The target is acylphosphatase, with the sequence: MTDETLRLTARITGVVQGVGFRYWTARKADELLLKGTVRNSADGSVELVAEGSAADVDSIVKWLHSSRAPGRVENVDFQVSDATGEFDDFRIID

The starting design is a 91-residue minibinder: MKGLTVEEAVRRVERIFRRIRELAKQGTEAAKRRMLQLFDDAVNYAFFLMENSAEAFSEFRRKAKELIEEVQDPGLLENYRRFKAVAKAFQ

This is the structural model for those sequences.
């Protein structure tokens, strides 16, 4: 049985500025041993790229929709693909 | 925030608040948008401080309140209120 590593790419919109969204997303990603990045976009959305197991990718998507995520997430537009393996850790970038 | 020290986070917040004060003097819509982006960066450092130094976090809150009262920008005030609500929820 081959373990699959997946890549989540997500654009998160809502009340996500001023709430530490990048910080807390990075903390959740680290908890799930996901690798990738989170950044603010010029339009006020947050962009997340995360690679890890199918279960861990599913977990962070569920967390983004949960009351535990800071602020108020109004929409998560996401895609899942095969991981590239390019990340060594999870980082907040600007 | 790997490798970041409390001291460096504090210095980054100080630079951010100084830049916000400079932008506030410009009064343009572009300057206001930039101030909000910078304040959001500072809030991310604030949560790092909350988890790593109660003293530095307390000082962040005092300095942030001072900045908000000085600058008097509605968008900045709204983001400050969001920060406070989230900080209270994570105590």
């Amino acid at each position: 049985m081959t373990d699959e590593t997946l890549r989540l790419t997500a654009r998160i919109t809502g009340v996500v500025q001023g709430v530490g969204f990048r910080y807390w997303t990075a903390r959740k990603a680290d908890e799930l041993l996901l690798k990738g990045t989170v950044r603010n976009s010029a339009d006020g959305s947050v962009e997340l790229v995360a690679e890890g197991s199918a279960a861990d990718v599913d977990s962070i998507v569920k967390w983004l929709h949960s009351s535990r995520a800071p602020g108020r997430v109004e929409n998560v537009d996401f895609q899942v693909s095969d991981a590239t393996g390019e990340f060594d850790d999870f980082r907040i970038i600007d | 925030m790997k490798g970041l020290t409390v001291e460096e986070a504090v210095r980054r917040v100080e630079r951010i608040f100084r830049r916000i004060r400079e932008l506030a003097k410009q009064g343009t819509e572009a300057a206001k948008r930039r101030m909000l982006q910078l304040f959001d960066d500072a809030v991310n450092y604030a949560f790092f401080l909350m988890e790593n130094s109660a003293e530095a976090f307390s000082e962040f809150r005092r300095k942030a309140k001072e900045l908000i009262e000085e600058v008097q920008d509605p968008g900045l005030l709204e983001n400050y209120r969001r920060f406070k609500a989230v900080a209270k929820a994570f105590q």

The site centres on a target loop, Gln17 to Gly20, and the following helix, which presents Arg22, Tyr23, Trp24 and Arg27. It thus offers exposed backbone, aromatic rings and positive charge. Helix 2 of the binder meets it with Asp40, Asp41, Asn44, Phe47, Phe48, Met50 and Glu51, while helix 4 lies along the loop and reaches target Trp24. All structures and changes in binding described here are computed, not measured. Each mutant is compared with the reference, meaning the best design so far.

## Mutant 1: Phe47Val

Swapped into the starting design, Phe47Val is predicted to impair binding severely. Binder Phe47, on helix 2, rests against target Gly20, Tyr23 and Trp24. With valine, the binder cannot be placed reliably on the target, so there are no new contacts to read. A short, branched side chain probably cannot fill the space beside the two target rings. Phe47 stays.

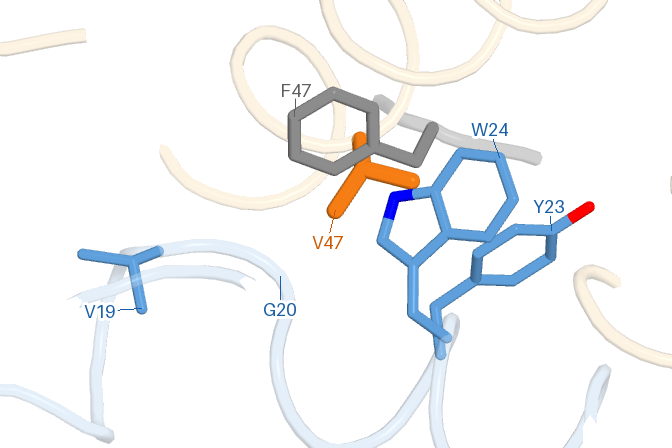
Phe47Val beside target Gly20, Tyr23 and Trp24, with the old side chain in gray, the new one in orange and the target residues in blue. The close-ups each come from a single predicted structure, whose polar contacts are dashed; the text counts only contacts that most of the models share.

## Mutant 2: Phe90Arg

Taken on its own, Phe90Arg appears to favor binding in the prediction. Binder Phe90, at the end of helix 4, leans on target Trp24. Arginine keeps that contact and adds a hydrogen bond to the backbone of target Arg68. Its long stem can cover a ring while its tip donates hydrogen bonds, which plausibly explains the gain. This mutant becomes the reference.

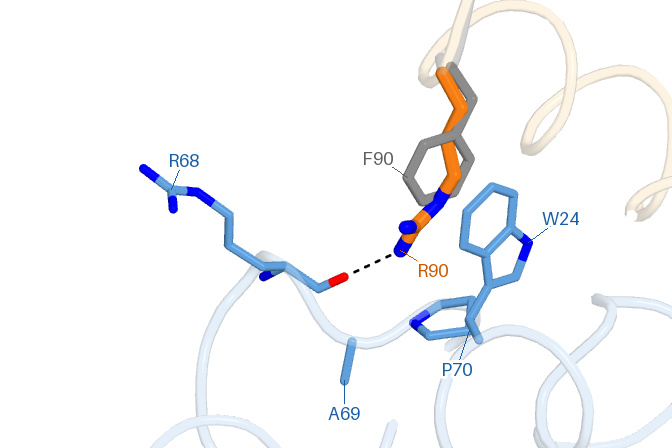
Phe90Arg with target Trp24, Arg68, Ala69 and Pro70.

## Mutant 3: Phe83Ser

Relative to the reference, Phe83Ser is expected to be highly detrimental to binding. Binder Phe83, on helix 4, shares a backbone-to-backbone hydrogen bond with target Gly18, whereas serine only grazes that residue. Among other shifts, binder Arg82 loses its bond to the target's Gln17 backbone, and binder Arg90 approaches the like charge of target Arg68. Serine has the same backbone atoms, so the ring may matter indirectly, by holding the helix in position. Phe83 is retained.

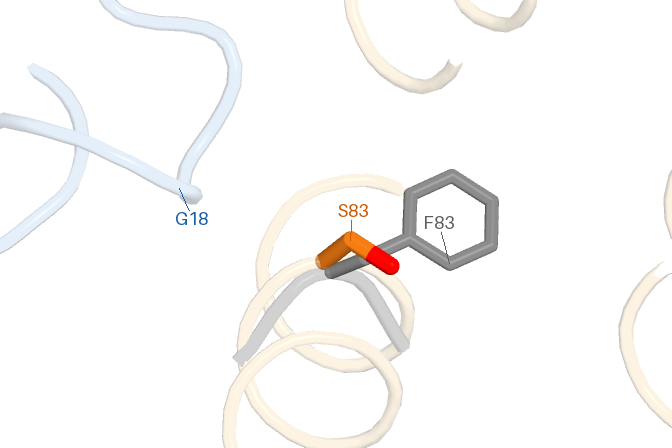
Phe83Ser next to target Gly18.

## Mutant 4: Asp41Leu

The replacement is Asp41Leu, and the computed outcome is a steep decline in binding. Binder Asp41, on helix 2, forms a salt bridge with target Arg22. Leucine has a similar branched shape but no charge to offer an arginine, which may be why no dependable complex emerges. The reference is unchanged.

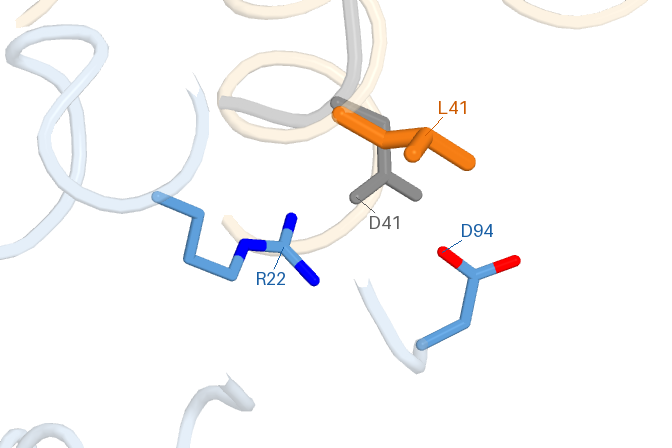
Asp41Leu with target Arg22 and Asp94.

## Mutant 5: Asp40Glu

All told, the Asp40Glu mutant is modelled as binding far more weakly. Binder Asp40, on helix 2, touches target Gln17, hydrogen-bonds to the target's Gly18 backbone and Asn40, and pairs with target Arg22. Glutamate keeps the loop contacts but loses the links to Arg22 and Asn40. Since the charge is the same, the extra methylene probably spoils the geometry. Asp40 stays.

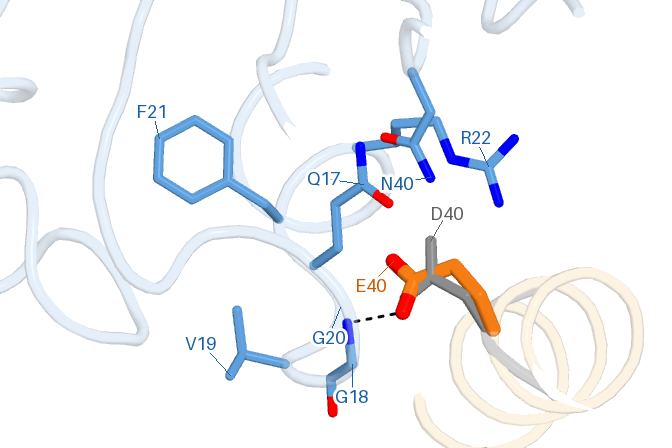
Asp40Glu among target residues Gln17 to Arg22 and Asn40.

## Mutant 6: Asp40Ser

If you make Asp40Ser in this binder, predicted binding goes down. Serine gives up the salt bridge but still hydrogen-bonds to the target's Gly18 backbone, Arg22 and Asn40. Binder Asn44, Asn79 and Arg82 each lose a contact with the target loop. A small hydroxyl seems to stand in for the carboxylate only in part, and the replacement is dropped.

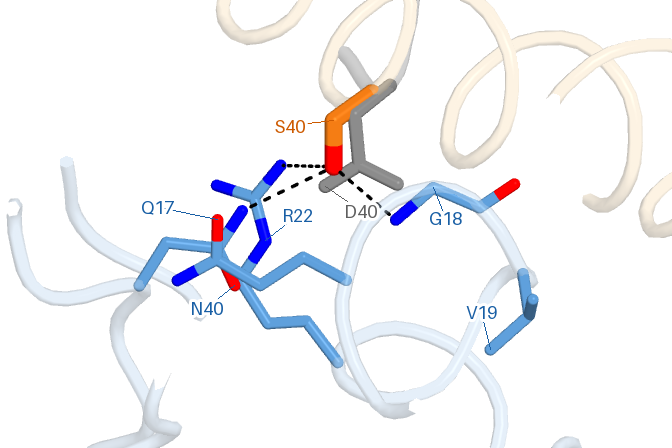
Asp40Ser with target Gln17, Gly18, Arg22 and Asn40.

## Mutant 7: Asp40Asn

Introduced into the reference, Asp40Asn sharply impairs predicted binding. Asparagine touches target Gly18 and bonds to target Arg22 through its own backbone, but the salt bridge and the hydrogen bonds to target Gly18 and Asn40 are gone. Neither aspartate's charge, kept by glutamate, nor its shape, kept by asparagine, is enough. Serine preserves the most of the hydrogen-bond network and costs least, suggesting that precise polar fit matters here. Asp40 remains.

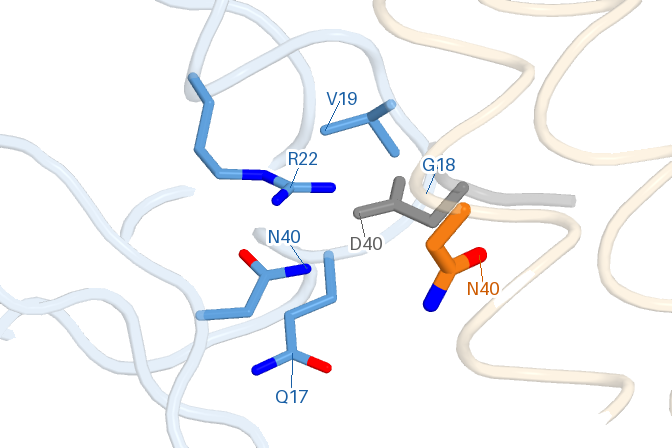
Asp40Asn beside target Gln17, Gly18, Arg22 and Asn40.

## Mutant 8: Asp41Val

By itself, Asp41Val is predicted to disfavor binding strongly. Valine cannot replace aspartate's salt bridge to target Arg22 and, like leucine, yields no trustworthy bound arrangement. Leucine suits helices well, so valine's poor helix propensity cannot account for both results. The missing carboxylate is the likelier common cause, and Asp41 is kept.

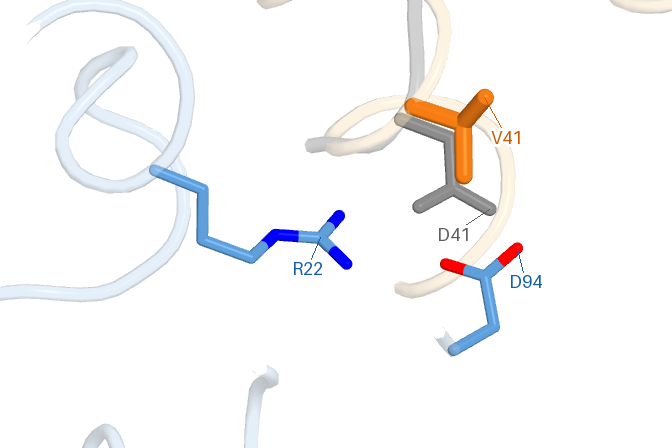
Asp41Val near target Arg22 and Asp94.

## Mutant 9: Arg90Leu

Against the reference, Arg90Leu is expected to be roughly neutral for binding. Leucine still covers target Trp24 but makes no bond to the target's Arg68 backbone. This qualifies our reading of Phe90Arg, because the hydrogen bond seems dispensable. Perhaps both arginine and leucine sit against the tryptophan more comfortably than phenylalanine does. Arg90 stays in the reference.

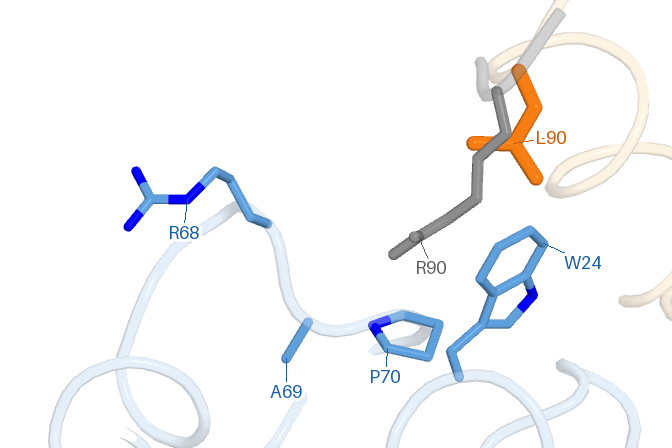
Arg90Leu with target Trp24, Arg68, Ala69 and Pro70.

## Mutant 10: Asn44Asp

The binder now receives Asn44Asp, and the computed outcome is an improvement in binding. Binder Asn44, in the middle of helix 2's contact face, lies against target Gly20, Arg22 and Tyr23 and hydrogen-bonds to the Tyr23 backbone. Aspartate keeps all but the Gly20 contact and adds a salt bridge to Arg22.

There is a trade, since binder Asp40 loses its own bridge to that arginine, and binder Met1 and Asn79 lose some packing. The net gain may arise because a carboxylate suits both the arginine and the free backbone NH groups typical of the start of a helix. Asp44 is carried forward with Arg90.

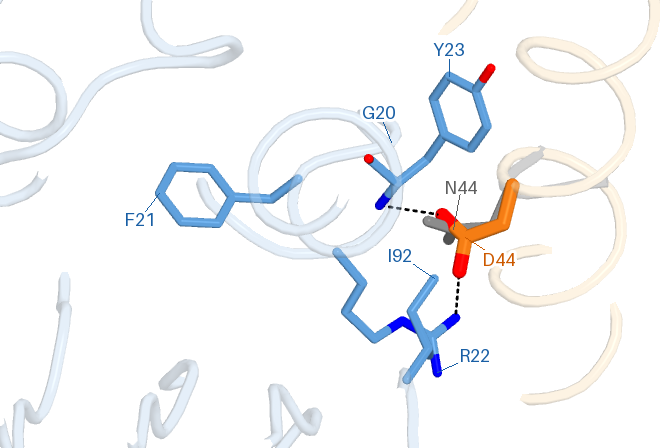
Asn44Asp beside target Gly20, Phe21, Arg22 and Tyr23.

## Mutant 11: Lys2Tyr

Overall, the Lys2Tyr mutant is predicted to bind more weakly. In the reference, Lys2 in the binder's N-terminal loop only brushes target Asp30 and Asp89, and tyrosine makes no lasting contact. Losing a positive charge near those acids could matter, although such faint contacts are thin evidence. Lys2 is retained.

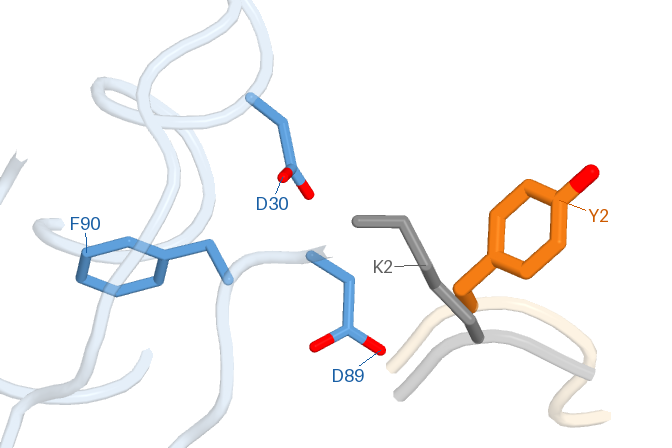
Lys2Tyr with the target's Asp30, Asp89 and Phe90.

## Mutant 12: Gln26Glu

Make Gln26Glu, and modelled binding stays about where it is. Position 26 is on binder helix 1, where neither residue engages the target steadily. Extra negative charge seems to bring nothing when it has no partner nearby. The replacement is not adopted.

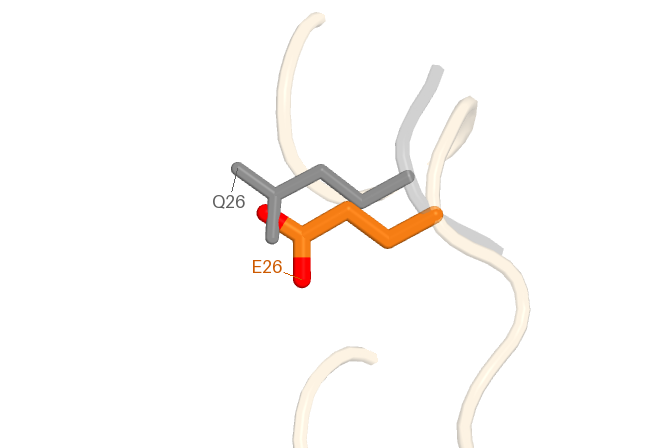
Gln26Glu, with no target residue close enough to be drawn.

## Mutant 13: Phe83His

Placed in the reference, Phe83His is computed to weaken binding greatly. Binder Phe83 by now makes only glancing contact with target Gly18, and histidine does the same, so the contacts do not explain the result. Together with the serine mutant, it suggests that a large nonpolar ring supports the binder's own packing. Phe83 stays.

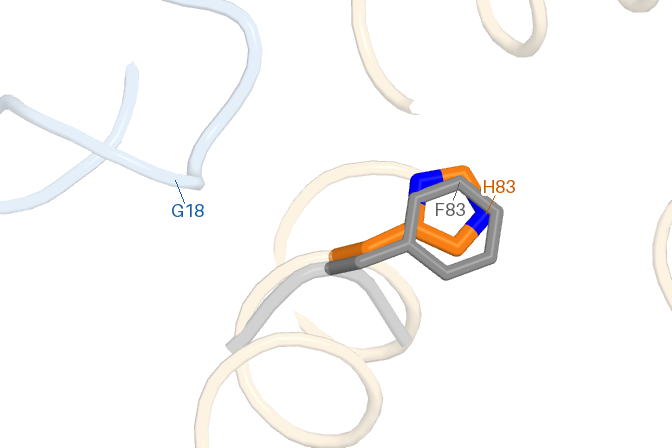
Phe83His next to target Gly18.

## Mutant 14: Glu51Arg

Considered alone, Glu51Arg appears to reduce predicted binding. Binder Glu51, on helix 2, hydrogen-bonds to target Tyr23 and forms a salt bridge with target Arg27. Arginine preserves the packing against target Tyr23, Trp24 and Arg27 but loses both polar links and sets one positive charge beside another. That exchange probably accounts for the decline, and Glu51 is kept.

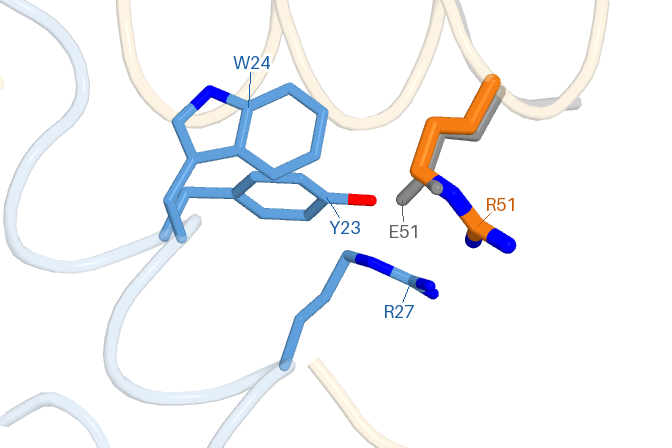
Glu51Arg facing target Tyr23, Trp24 and Arg27.

## Mutant 15: Lys2Arg

Compared with the reference, Lys2Arg is predicted to be about neutral for binding. Arginine turns lysine's marginal contact into a salt bridge with target Asp30, but an ion pair on a presumably mobile loop may be worth little. Set beside the tyrosine result, this suggests that either positive residue serves. Lys2 remains.

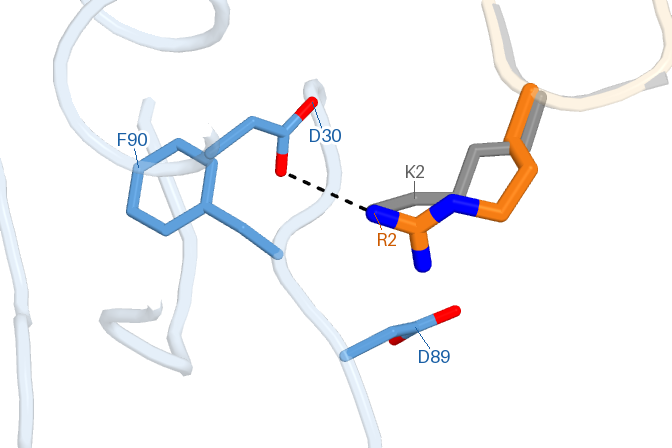
Lys2Arg near the target's Asp30, Asp89 and Phe90.

## Mutant 16: Asn79Arg

The replacement is Asn79Arg, and the predicted outcome is better binding. Binder Asn79, on helix 4, skims target Gly18, and arginine reaches target Gln17 and Gly18 just as lightly. The clearer changes lie elsewhere: binder Asp40 settles against Gly18, and binder Arg82 gains a hydrogen bond to the Gln17 backbone. The benefit may therefore be indirect, through better seating on the target loop. Arg79 is carried forward.

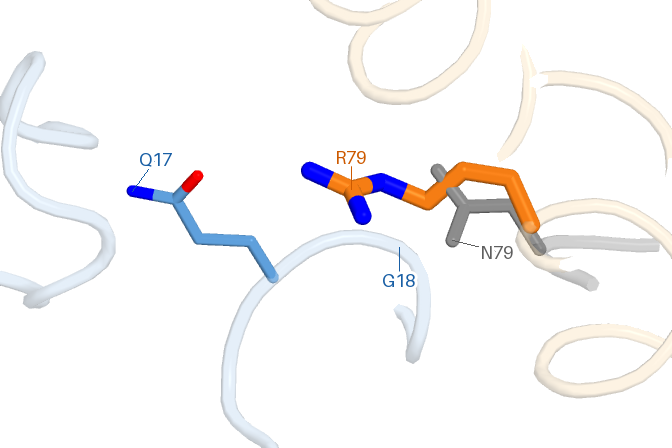
Asn79Arg beside target Gln17 and Gly18.

## What the target asks of a binder

The best design is Asn44Asp/Asn79Arg/Phe90Arg, which has a confidently modelled interface and is predicted to bind far better than the start. Its sequence is: MKGLTVEEAVRRVERIFRRIRELAKQGTEAAKRRMLQLFDDAVDYAFFLMENSAEAFSEFRRKAKELIEEVQDPGLLERYRRFKAVAKARQ

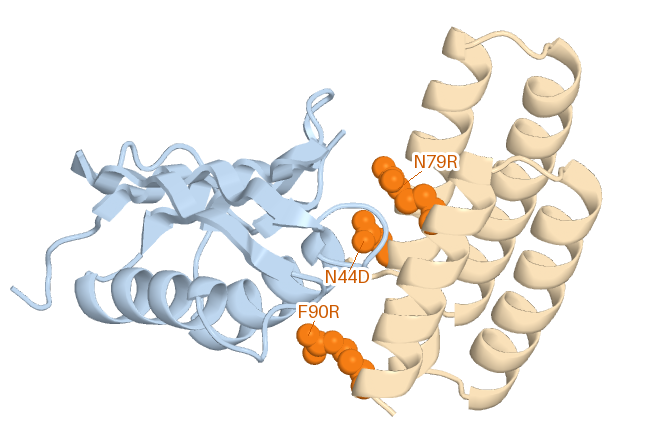
The whole final complex, with the target in pale blue, the binder in pale orange and binder Asp44, Arg79 and Arg90 as orange spheres.

The predictions favor well-placed acids on binder helix 2: aspartates at 40, 41 and 44 around the target's loop and Arg22, and glutamate at 51 opposite target Arg27. Between them, binder Phe47 supplies a broad ring against target Tyr23 and Trp24. On helix 4, they favor arginine at 79 near the target loop, phenylalanine at 83, and arginine or leucine at 90 against target Trp24. Binder Phe48, Met50, Arg82 and Val86 also line the interface, though no mutant tests them. At the edge, either lysine or arginine suits binder position 2.

The replacements to avoid, by the same predictions, are nonpolar residues at binder position 41, a small side chain at 47, polar residues at 83, a positive charge at 51 and tyrosine at 2. At position 40, even aspartate's closest relatives are expected to cost a great deal of binding.